# Redesigning a minibinder for the chemotaxis protein CheW

The target is the purine-binding chemotaxis protein CheW from Cytophagales.

Target sequence: METASVSGAYLTFLLGDEKFAVHVDNVQEVVELNQITKVPNTPDYMLGIINLRGRVLPLLDTRLKLGLPAGERTSKNRILILEIAEADEKTIQIGAIVDVAREVVEINMQQIQKPADIDSYRHSTPVTGIVNNQGDITMIIDINKVFSTADISIVNEF

Starting binder: DEELSPEEFIFMIRLYKRYKRMLKFVRTLIEFAKEEGDDESRRRLEATERMIERVMAEIEARIRAYLRNQ

Folding the sequences together gives this model.
């Protein structure tokens, strides 16, 4: 059942009106958006840093990292605390803002449609699969293709 | 009570851990829905919580039966 990537438990979320899913093993927790400390001279997708119970984490705009338009902040914004890959089999934690955190679902391999022709020239393409539930489209993403340690190099010194 | 092979037992342990993790996130989402006053989402998520709890109870019973037979 746990073959190369696809069956398992997923957290779904919205960016605008579009639904995405990430494997829950990559998510440490989901928290409310709180006070953000801006870091000067950073790209637009670097929203700043947040303090999570004494831990300082970078906060990134998931919409901008995926090439989607930025949105206004709302009371429904949530932060996914994600583990992303670093060298030497280590991980680092980041915060990723989303518009709505929605559901936890089990997705099995038969539900997933793979994008055509993805292995030869789309190394950085973050969408690894699509689930179509009677027209309700959910895009499965690989967070290690969305976020990288280069995105946080300036704040990683804190 | 079904007899599990050792391989099936290991799979049951992994499945239990998966459902336990799902439960953690569903409970977090329920709390957000309560804070937002979103009763429709809260009821939907609470139904998911109950389903997960039932599945976990079934898995736990099978794990306990295996351990008694060792």
């Amino acid at each position: 059942m746990e073959t190369a990537s696809v069956s398992g438990a997923y957290l779904t979320f919205l960016l605008g009106d579009e639904k995405f899913a990430v494997h829950v093993d990559n998510v440490q927790e989901v928290v409310e958006l709180n006070q953000i400390t801006k870091v000067p001279n950073t790209p637009d997708y670097m929203l700043g840093i947040i303090n999570l119970r004494g831990r300082v984490l970078p906060l990134l705009d998931t919409r901008l990292k995926l090439g989607l338009p930025a949105g206004e902040r709302t009371s429904k914004n949530r932060i996914l605390i994600l583990e992303i890959a670093e060298a030497d089999e280590k991980t680092i934690q980041i915060g990723a803002i989303v518009d709505v955190a929605r559901e936890v679902v089990e997705i099995n391999m038969q539900q997933i449609q793979k994008p055509a022709d993805i292995d030869s020239y789309r190394h950085s393409t973050p969408v690894t699969g699509i689930v179509n539930n009677q027209g309700d489209i959910t895009m499965i993403i690989d967070i290690n293709k969305v976020f990288s340690t280069a995105d946080i190099s300036i704040v990683n010194e804190f | 009570d079904e007899e599990l092979s050792p391989e099936e037992f290991i799979f049951m342990i992994r499945l239990y851990k998966r459902y336990k993790r799902m439960l953690k996130f569903v409970r977090t989402l329920i709390e957000f829905a309560k804070e937002e006053g979103d009763d429709e989402s809260r009821r939907r998520l609470e139904a998911t919580e109950r389903m997960i709890e039932r599945v976990m109870a079934e898995i736990e019973a099978r794990i306990r039966a295996y351990l008694r037979n060792q």

Every structure and every effect on binding described here comes from a computer prediction, and none has been measured.

## E35Y, R44Y and L45D

Problem: How does the starting design, our first parent, respond to two tyrosines and an aspartate?

Solution: Predicted affinity decreases sharply, and the mutant cannot be placed reliably. R44Y removes the second helix's salt bridge to target E103, while L45D adds an acid nearby. Either could be responsible.

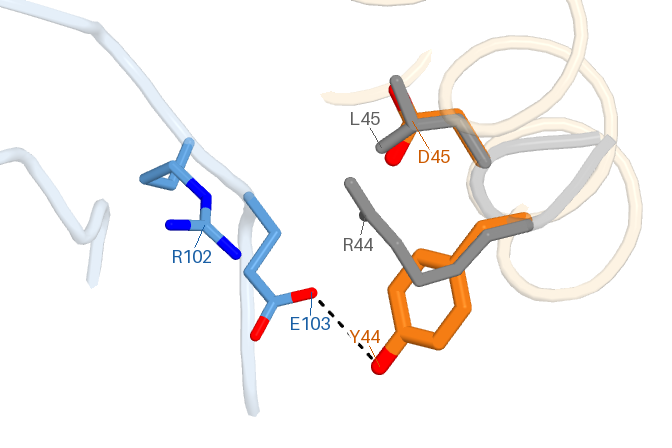
R44Y and L45D near target R102 and E103, with old side chains gray, new ones orange and target residues blue. Each close-up shows one of several predicted models, with close polar atoms joined by dashes; a bond that most other predictions lack is treated as absent in the text.

## R21T, K24G and F32L

Problem: What happens with three smaller side chains on the first helix?

Solution: The mutant badly underperforms in silico, with no dependable binding mode. In the parent, R21 and K24 hydrogen-bond to the target backbone, and F32 covers target V30, V31, E32 and R78. Glycine may also loosen the helix.

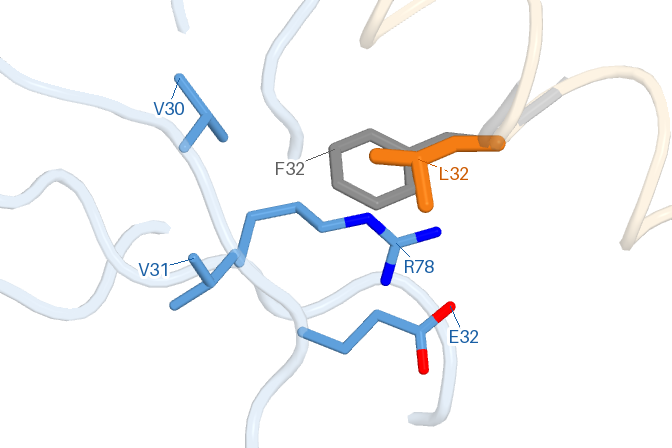
F32L, overlaid on the parent's pose, with target V30, V31, E32 and R78.

## R18F, L29V and E36I

Problem: Can hydrophobic residues replace two charges while L29 shortens?

Solution: The combination is predicted to be strongly deleterious, and its position on the target is uncertain. It removes the groups that form two salt bridges, R18 to target E106 and E36 to target R78, a plausible cause.

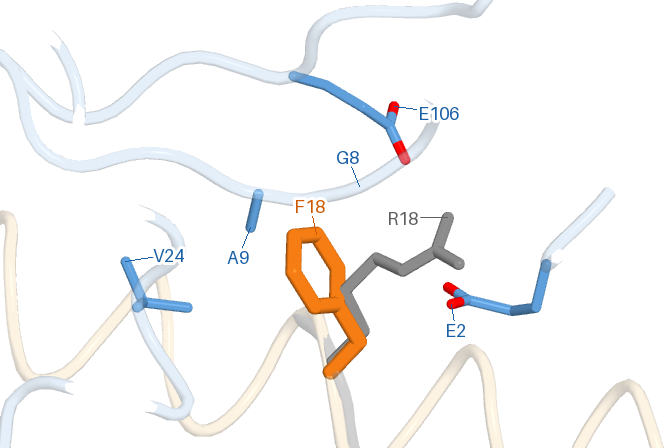
R18F, overlaid on the parent's pose, near target G8, A9 and E106.

## R21T, K24P and F32L

Problem: What if R21T and F32L come with proline at 24?

Solution: These changes are predicted to diminish binding greatly. The binder adopts another pose, with T21 against target E18 and L32 against target P115 and H123. Proline lacks a backbone NH and may distort the helix.

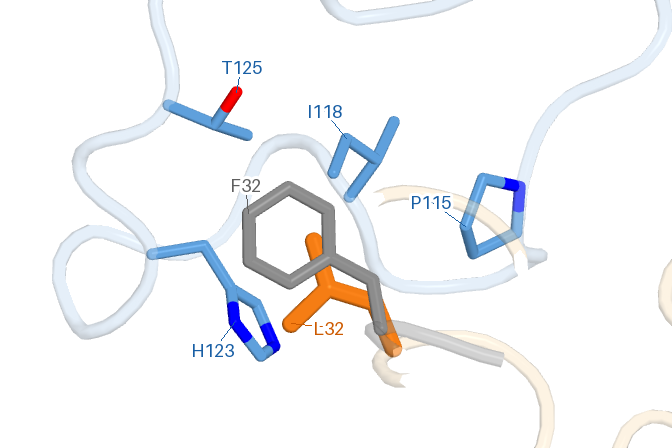
F32L with target P115, I118, H123 and T125, the parent overlaid on the mutant's pose.

## R21L, F32Y and E35D

Problem: How do leucine at 21, a hydroxyl at 32 and a shorter acid at 35 fare?

Solution: Predicted affinity falls steeply. L21 still touches target V24 but gives up arginine's backbone hydrogen bonds and its salt bridge to target D25. Y32 hydrogen-bonds to the backbone of target V30 but loses packing against V30 and V31. D35 remains beside the like-charged target E32.

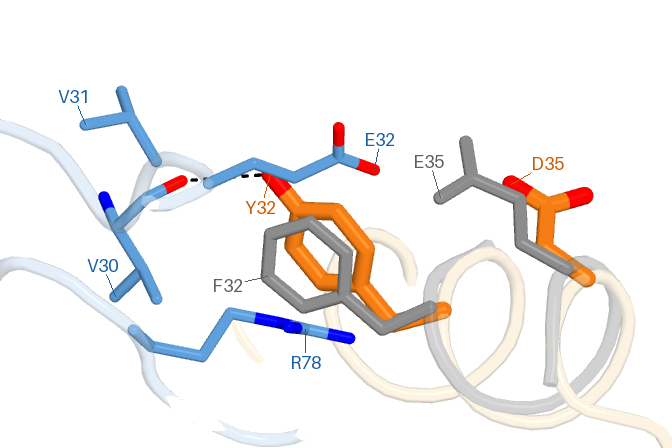
F32Y and E35D beside target V30, V31, E32 and R78.

## R18E, F25L and E35D

Problem: What follows a charge reversal at 18, with smaller residues at 25 and 35?

Solution: The set is predicted to be neutral, so the parent stays. E18 trades the salt bridge to target E106 for a hydrogen bond to the backbone of target A9. L25 reaches only target V24 and V27, while binder T28 picks up target V30, perhaps compensating. D35 still faces an acid.

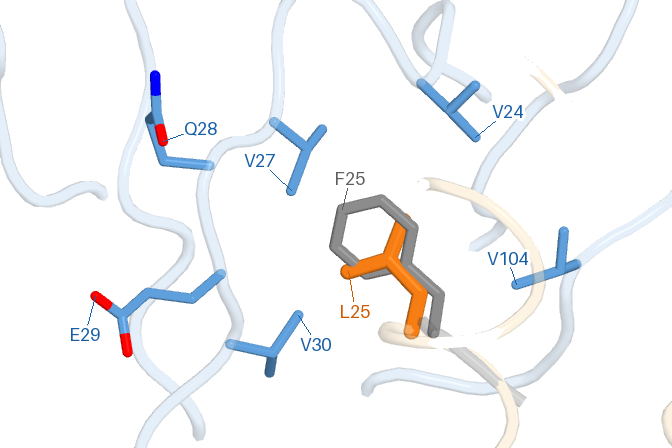
F25L beside target V24 and V27 to V30.

## Y19H, E35K and E36D

Problem: What do histidine at 19, lysine at 35 and aspartate at 36 do?

Solution: This mutant outperforms in silico and becomes the parent. K35 turns the repulsion with target E32 into a salt bridge, a likely contributor. D36 keeps the bridge to target R78, and binder D38 gains one to target K76. H19 gives up tyrosine's hydrogen bond to target E106.

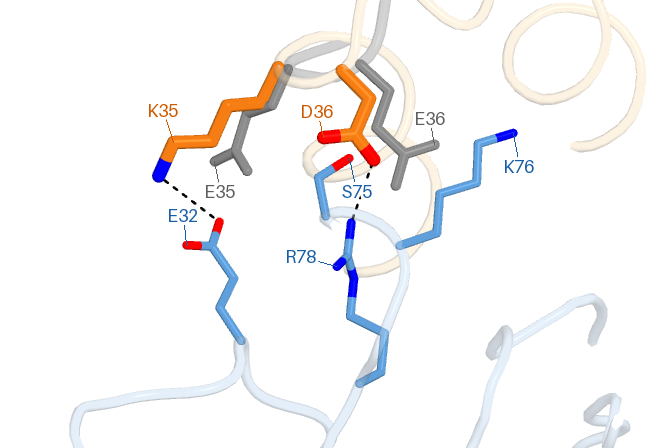
E36D and E35K near target E32, K76 and R78.

## K35Y, R44H and L45I

Problem: Can rings stand in for two basic residues, with isoleucine at 45?

Solution: Predicted affinity drops far below the parent's. Y35 loses hold of target E32, H44 keeps only a hydrogen bond to target E103, and I45 slips away from E103. Binder D38 also loses target K76, so weaker charge pairing is a reasonable explanation.

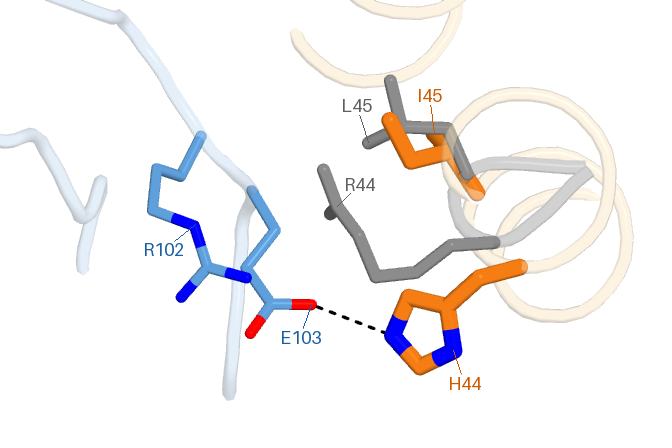
R44H and L45I beside target R102 and E103.

## L15K, V26N and L45N

Problem: What if three hydrophobic residues turn polar?

Solution: The changes are predicted to boost binding and are carried forward. N45 swaps leucine's packing against target E103 for a hydrogen bond to the backbone of target R102; an amide suits exposed backbone. K15 and N26 only graze the target, like their predecessors, and no change can be credited alone.

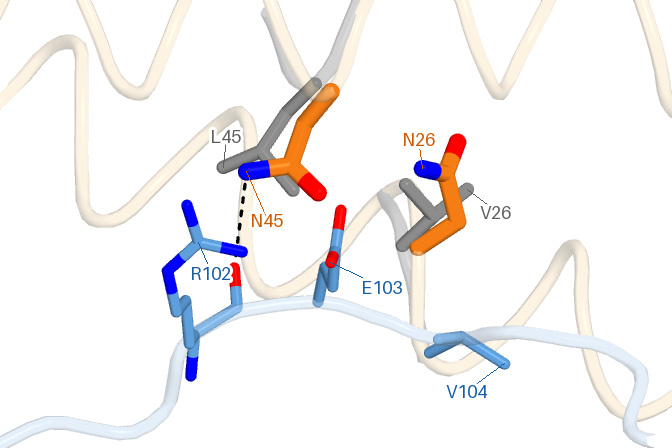
L45N and V26N near target R102, E103 and V104.

## M22F, L29V and R44L

Problem: How does the interface take phenylalanine at 22, valine at 29 and leucine at 44?

Solution: The mutant underperforms by a wide margin in silico. L44 cannot form the salt bridge to target E103, and V29 touches target V104 instead of A101 and E103. F22 keeps methionine's partners, but nearby binder R18 loses target G8, A9 and E106, possibly displaced by the ring.

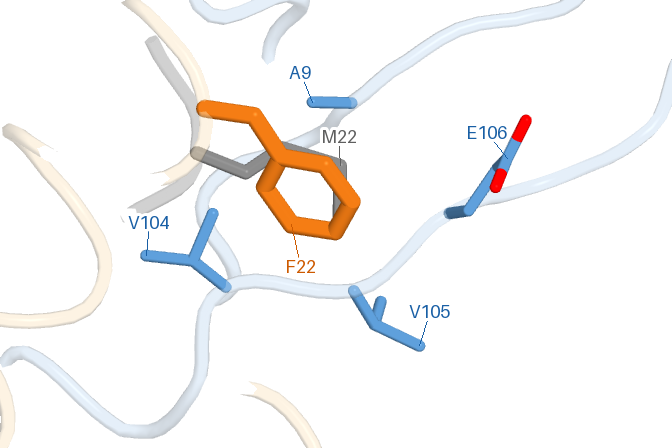
M22F against target A9, V104, V105 and E106.

## K15F, F25L and F32H

Problem: What happens when a ring is added at 15, removed at 25 and made polar at 32?

Solution: The result is predicted to be deleterious. L25 loses target Q28, E29 and V30, and binder M22 loses target V105 and E106. F15 gains contact with E106, and H32 adds a hydrogen bond to target R78, apparently not enough. Since F25L appeared earlier in a neutral mutant, it may not be the sole cause.

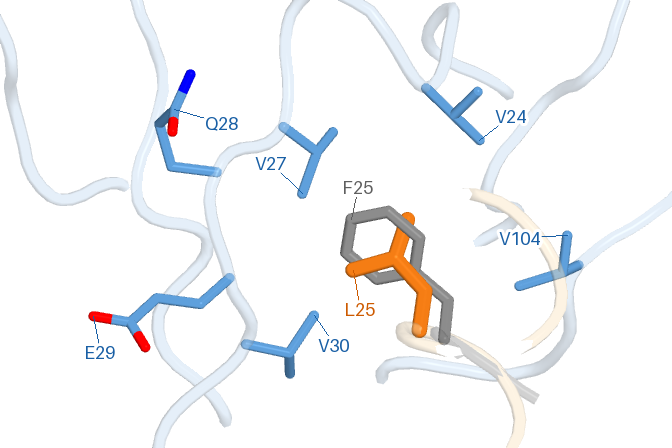
F25L near target V24, V27 to V30 and V104.

## I10P, R21T and T48I

Problem: How does threonine at 21 fare alongside proline at 10 and isoleucine at 48?

Solution: Predicted affinity increases, giving a new parent. I48 settles against target E103, where threonine only brushed V104. P10 makes no lasting contact, and T21 keeps target V24 while shedding arginine's polar bonds. The contacts explain the gain only partly, but suggest R21T alone did not account for the earlier losses.

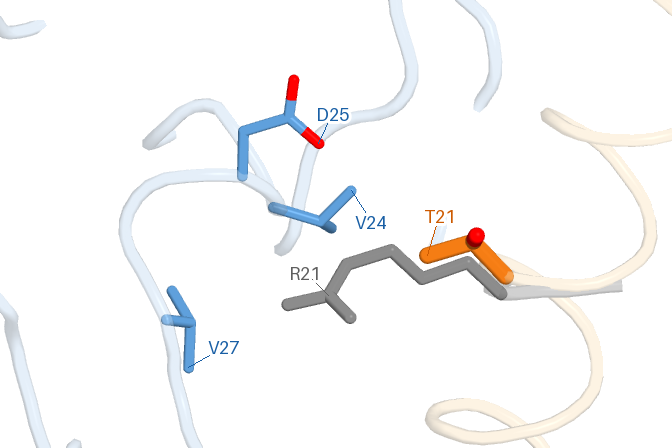
R21T beside target V24, D25 and V27.

## E7D, N45V and I48L

Problem: What do a shorter acid at 7, valine at 45 and leucine at 48 do?

Solution: Predicted binding is about the same, and the parent stays. V45 loses the hydrogen bond to target R102, but L48 extends to target V105 and binder N26 bonds to the backbone of target V104. These may cancel out. D7 has no stable target partner.

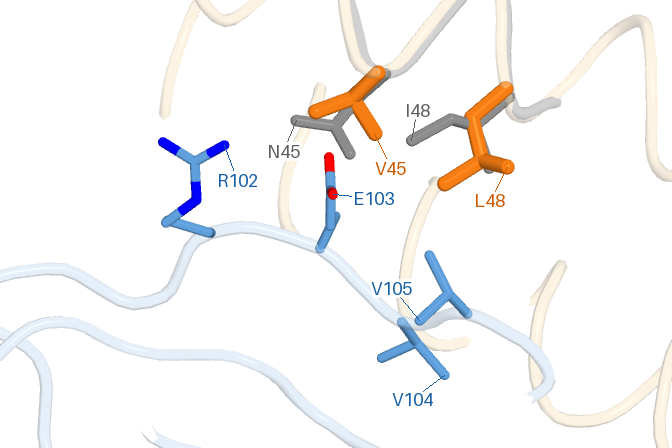
I48L and N45V along target R102 to V105.

## F11L, R18M and L29F

Problem: What if a ring leaves 11, another arrives at 29 and 18 loses its charge?

Solution: The mutant matches the parent in silico and is not kept. F29 adds contacts with target L11, V30 and R102, while M18 touches target E106 without a salt bridge. Binder position 11 stays off the interface. More contact does not guarantee higher predicted affinity.

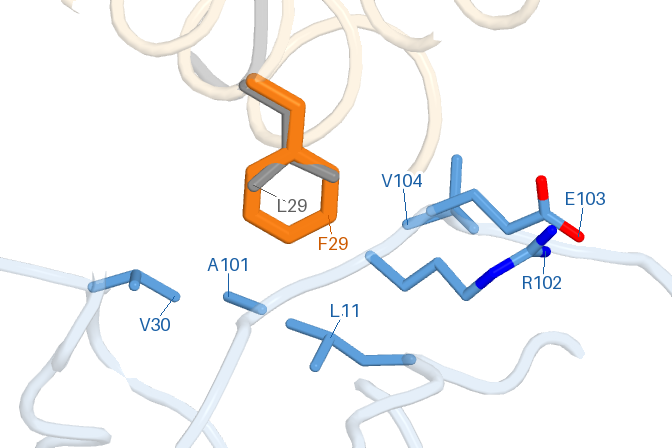
L29F among target L11, V30 and A101 to V104.

## F25Y, F32Y and D38I

Problem: How do two added hydroxyls and an isoleucine at 38 fare?

Solution: Together they are predicted to diminish binding. Both tyrosines hydrogen-bond to the target backbone, but Y25 loses packing against target Q28, E29 and V104. I38 touches target K76 without aspartate's salt bridge. The new bonds may not repay those losses and the cost of stripping water from the hydroxyls.

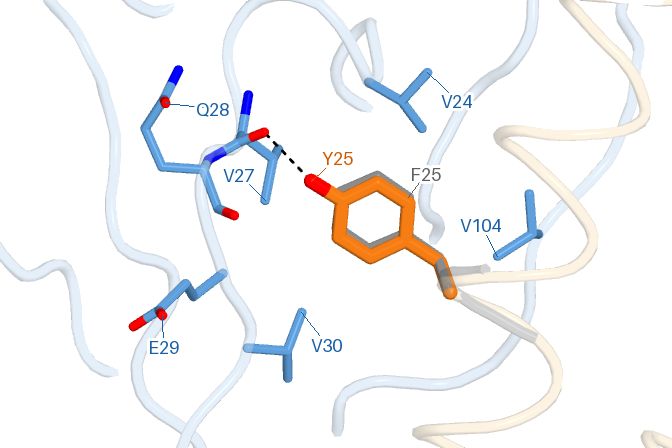
F25Y beside target V24, V27 to V30 and V104.

## F11L, F32L and I59L

Problem: What comes of leucine at 11, 32 and 59?

Solution: The effect is predicted to be neutral, leaving the parent in place. L32 keeps target V30 and R78 but releases V31 and E32, and binder T28 gains target V30. The other two changes lie off the interface. This tolerance casts suspicion on K24G and K24P in the earlier F32L mutants, although their parent differed.

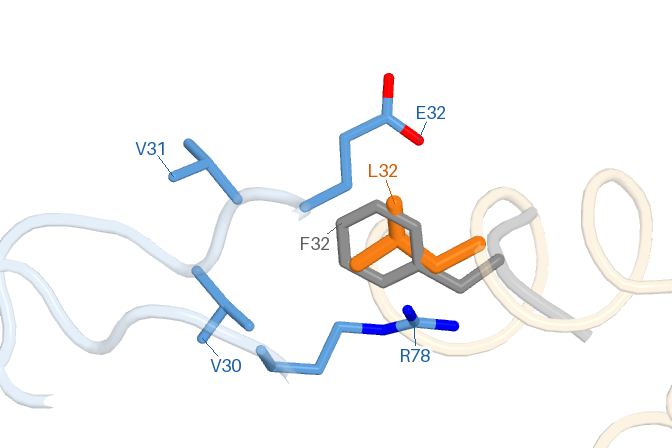
F32L with target V30, V31, E32 and R78.

## R18A, H19Y and K35R

Problem: What happens with alanine at 18, tyrosine back at 19 and arginine at 35?

Solution: Predicted affinity holds roughly steady, and the parent is retained. A18 loses the salt bridge to target E106, but Y19 hydrogen-bonds to that residue, perhaps compensating. R35 preserves the bridge to target E32.

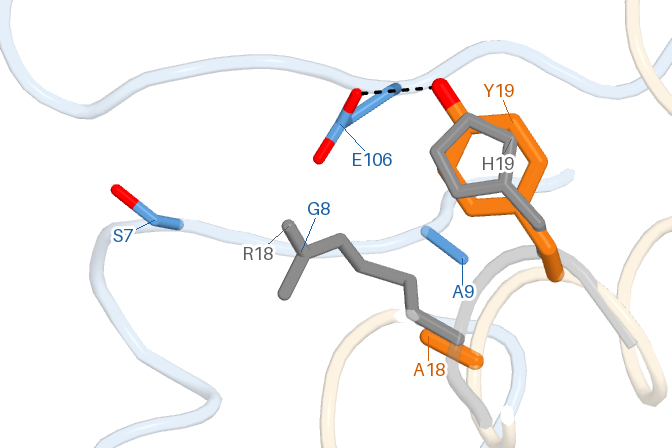
R18A and H19Y near target S7, G8, A9 and E106.

## What CheW wants from a binder

The best design combines Y19H, E35K, E36D, L15K, V26N, L45N, I10P, R21T and T48I. It far outperforms the starting binder in silico, with a confidently modelled interface.

Final binder: DEELSPEEFPFMIRKYKRHKTMLKFNRTLIEFAKKDGDDESRRRNEAIERMIERVMAEIEARIRAYLRNQ

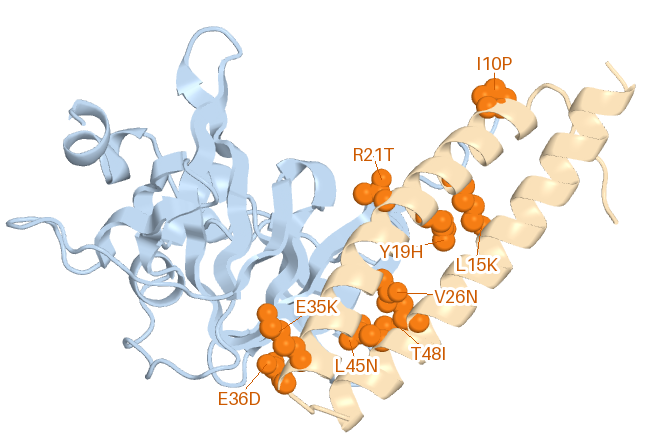
The final complex, with the target pale blue, the binder pale orange and changed side chains as orange spheres.

The predictions favor a hydrophobic stripe on the first helix: M22 over target A9 and V104 to E106, F25 over V24 and V27 to V30, L29 over A101 and E103, and F32 over V30 to E32 and R78. Phenylalanine at 29 and leucine at 32 appear tolerated.

Around this stripe, they favor matched charges: lysine or arginine at 35 for target E32, acids at 36 and 38 for target R78 and K76, and arginine at 44 for target E103. R18 pairs with target E106 but seems replaceable. On the second helix, asparagine or valine at 45 and isoleucine or leucine at 48 fit along target R102 to V105.

The predictions argue against replacing R44, glycine or proline at 24, valine at 29 and tyrosine at 32 or 35. Each appeared only in underperforming mutants, though always with other changes, so these warnings remain inferences.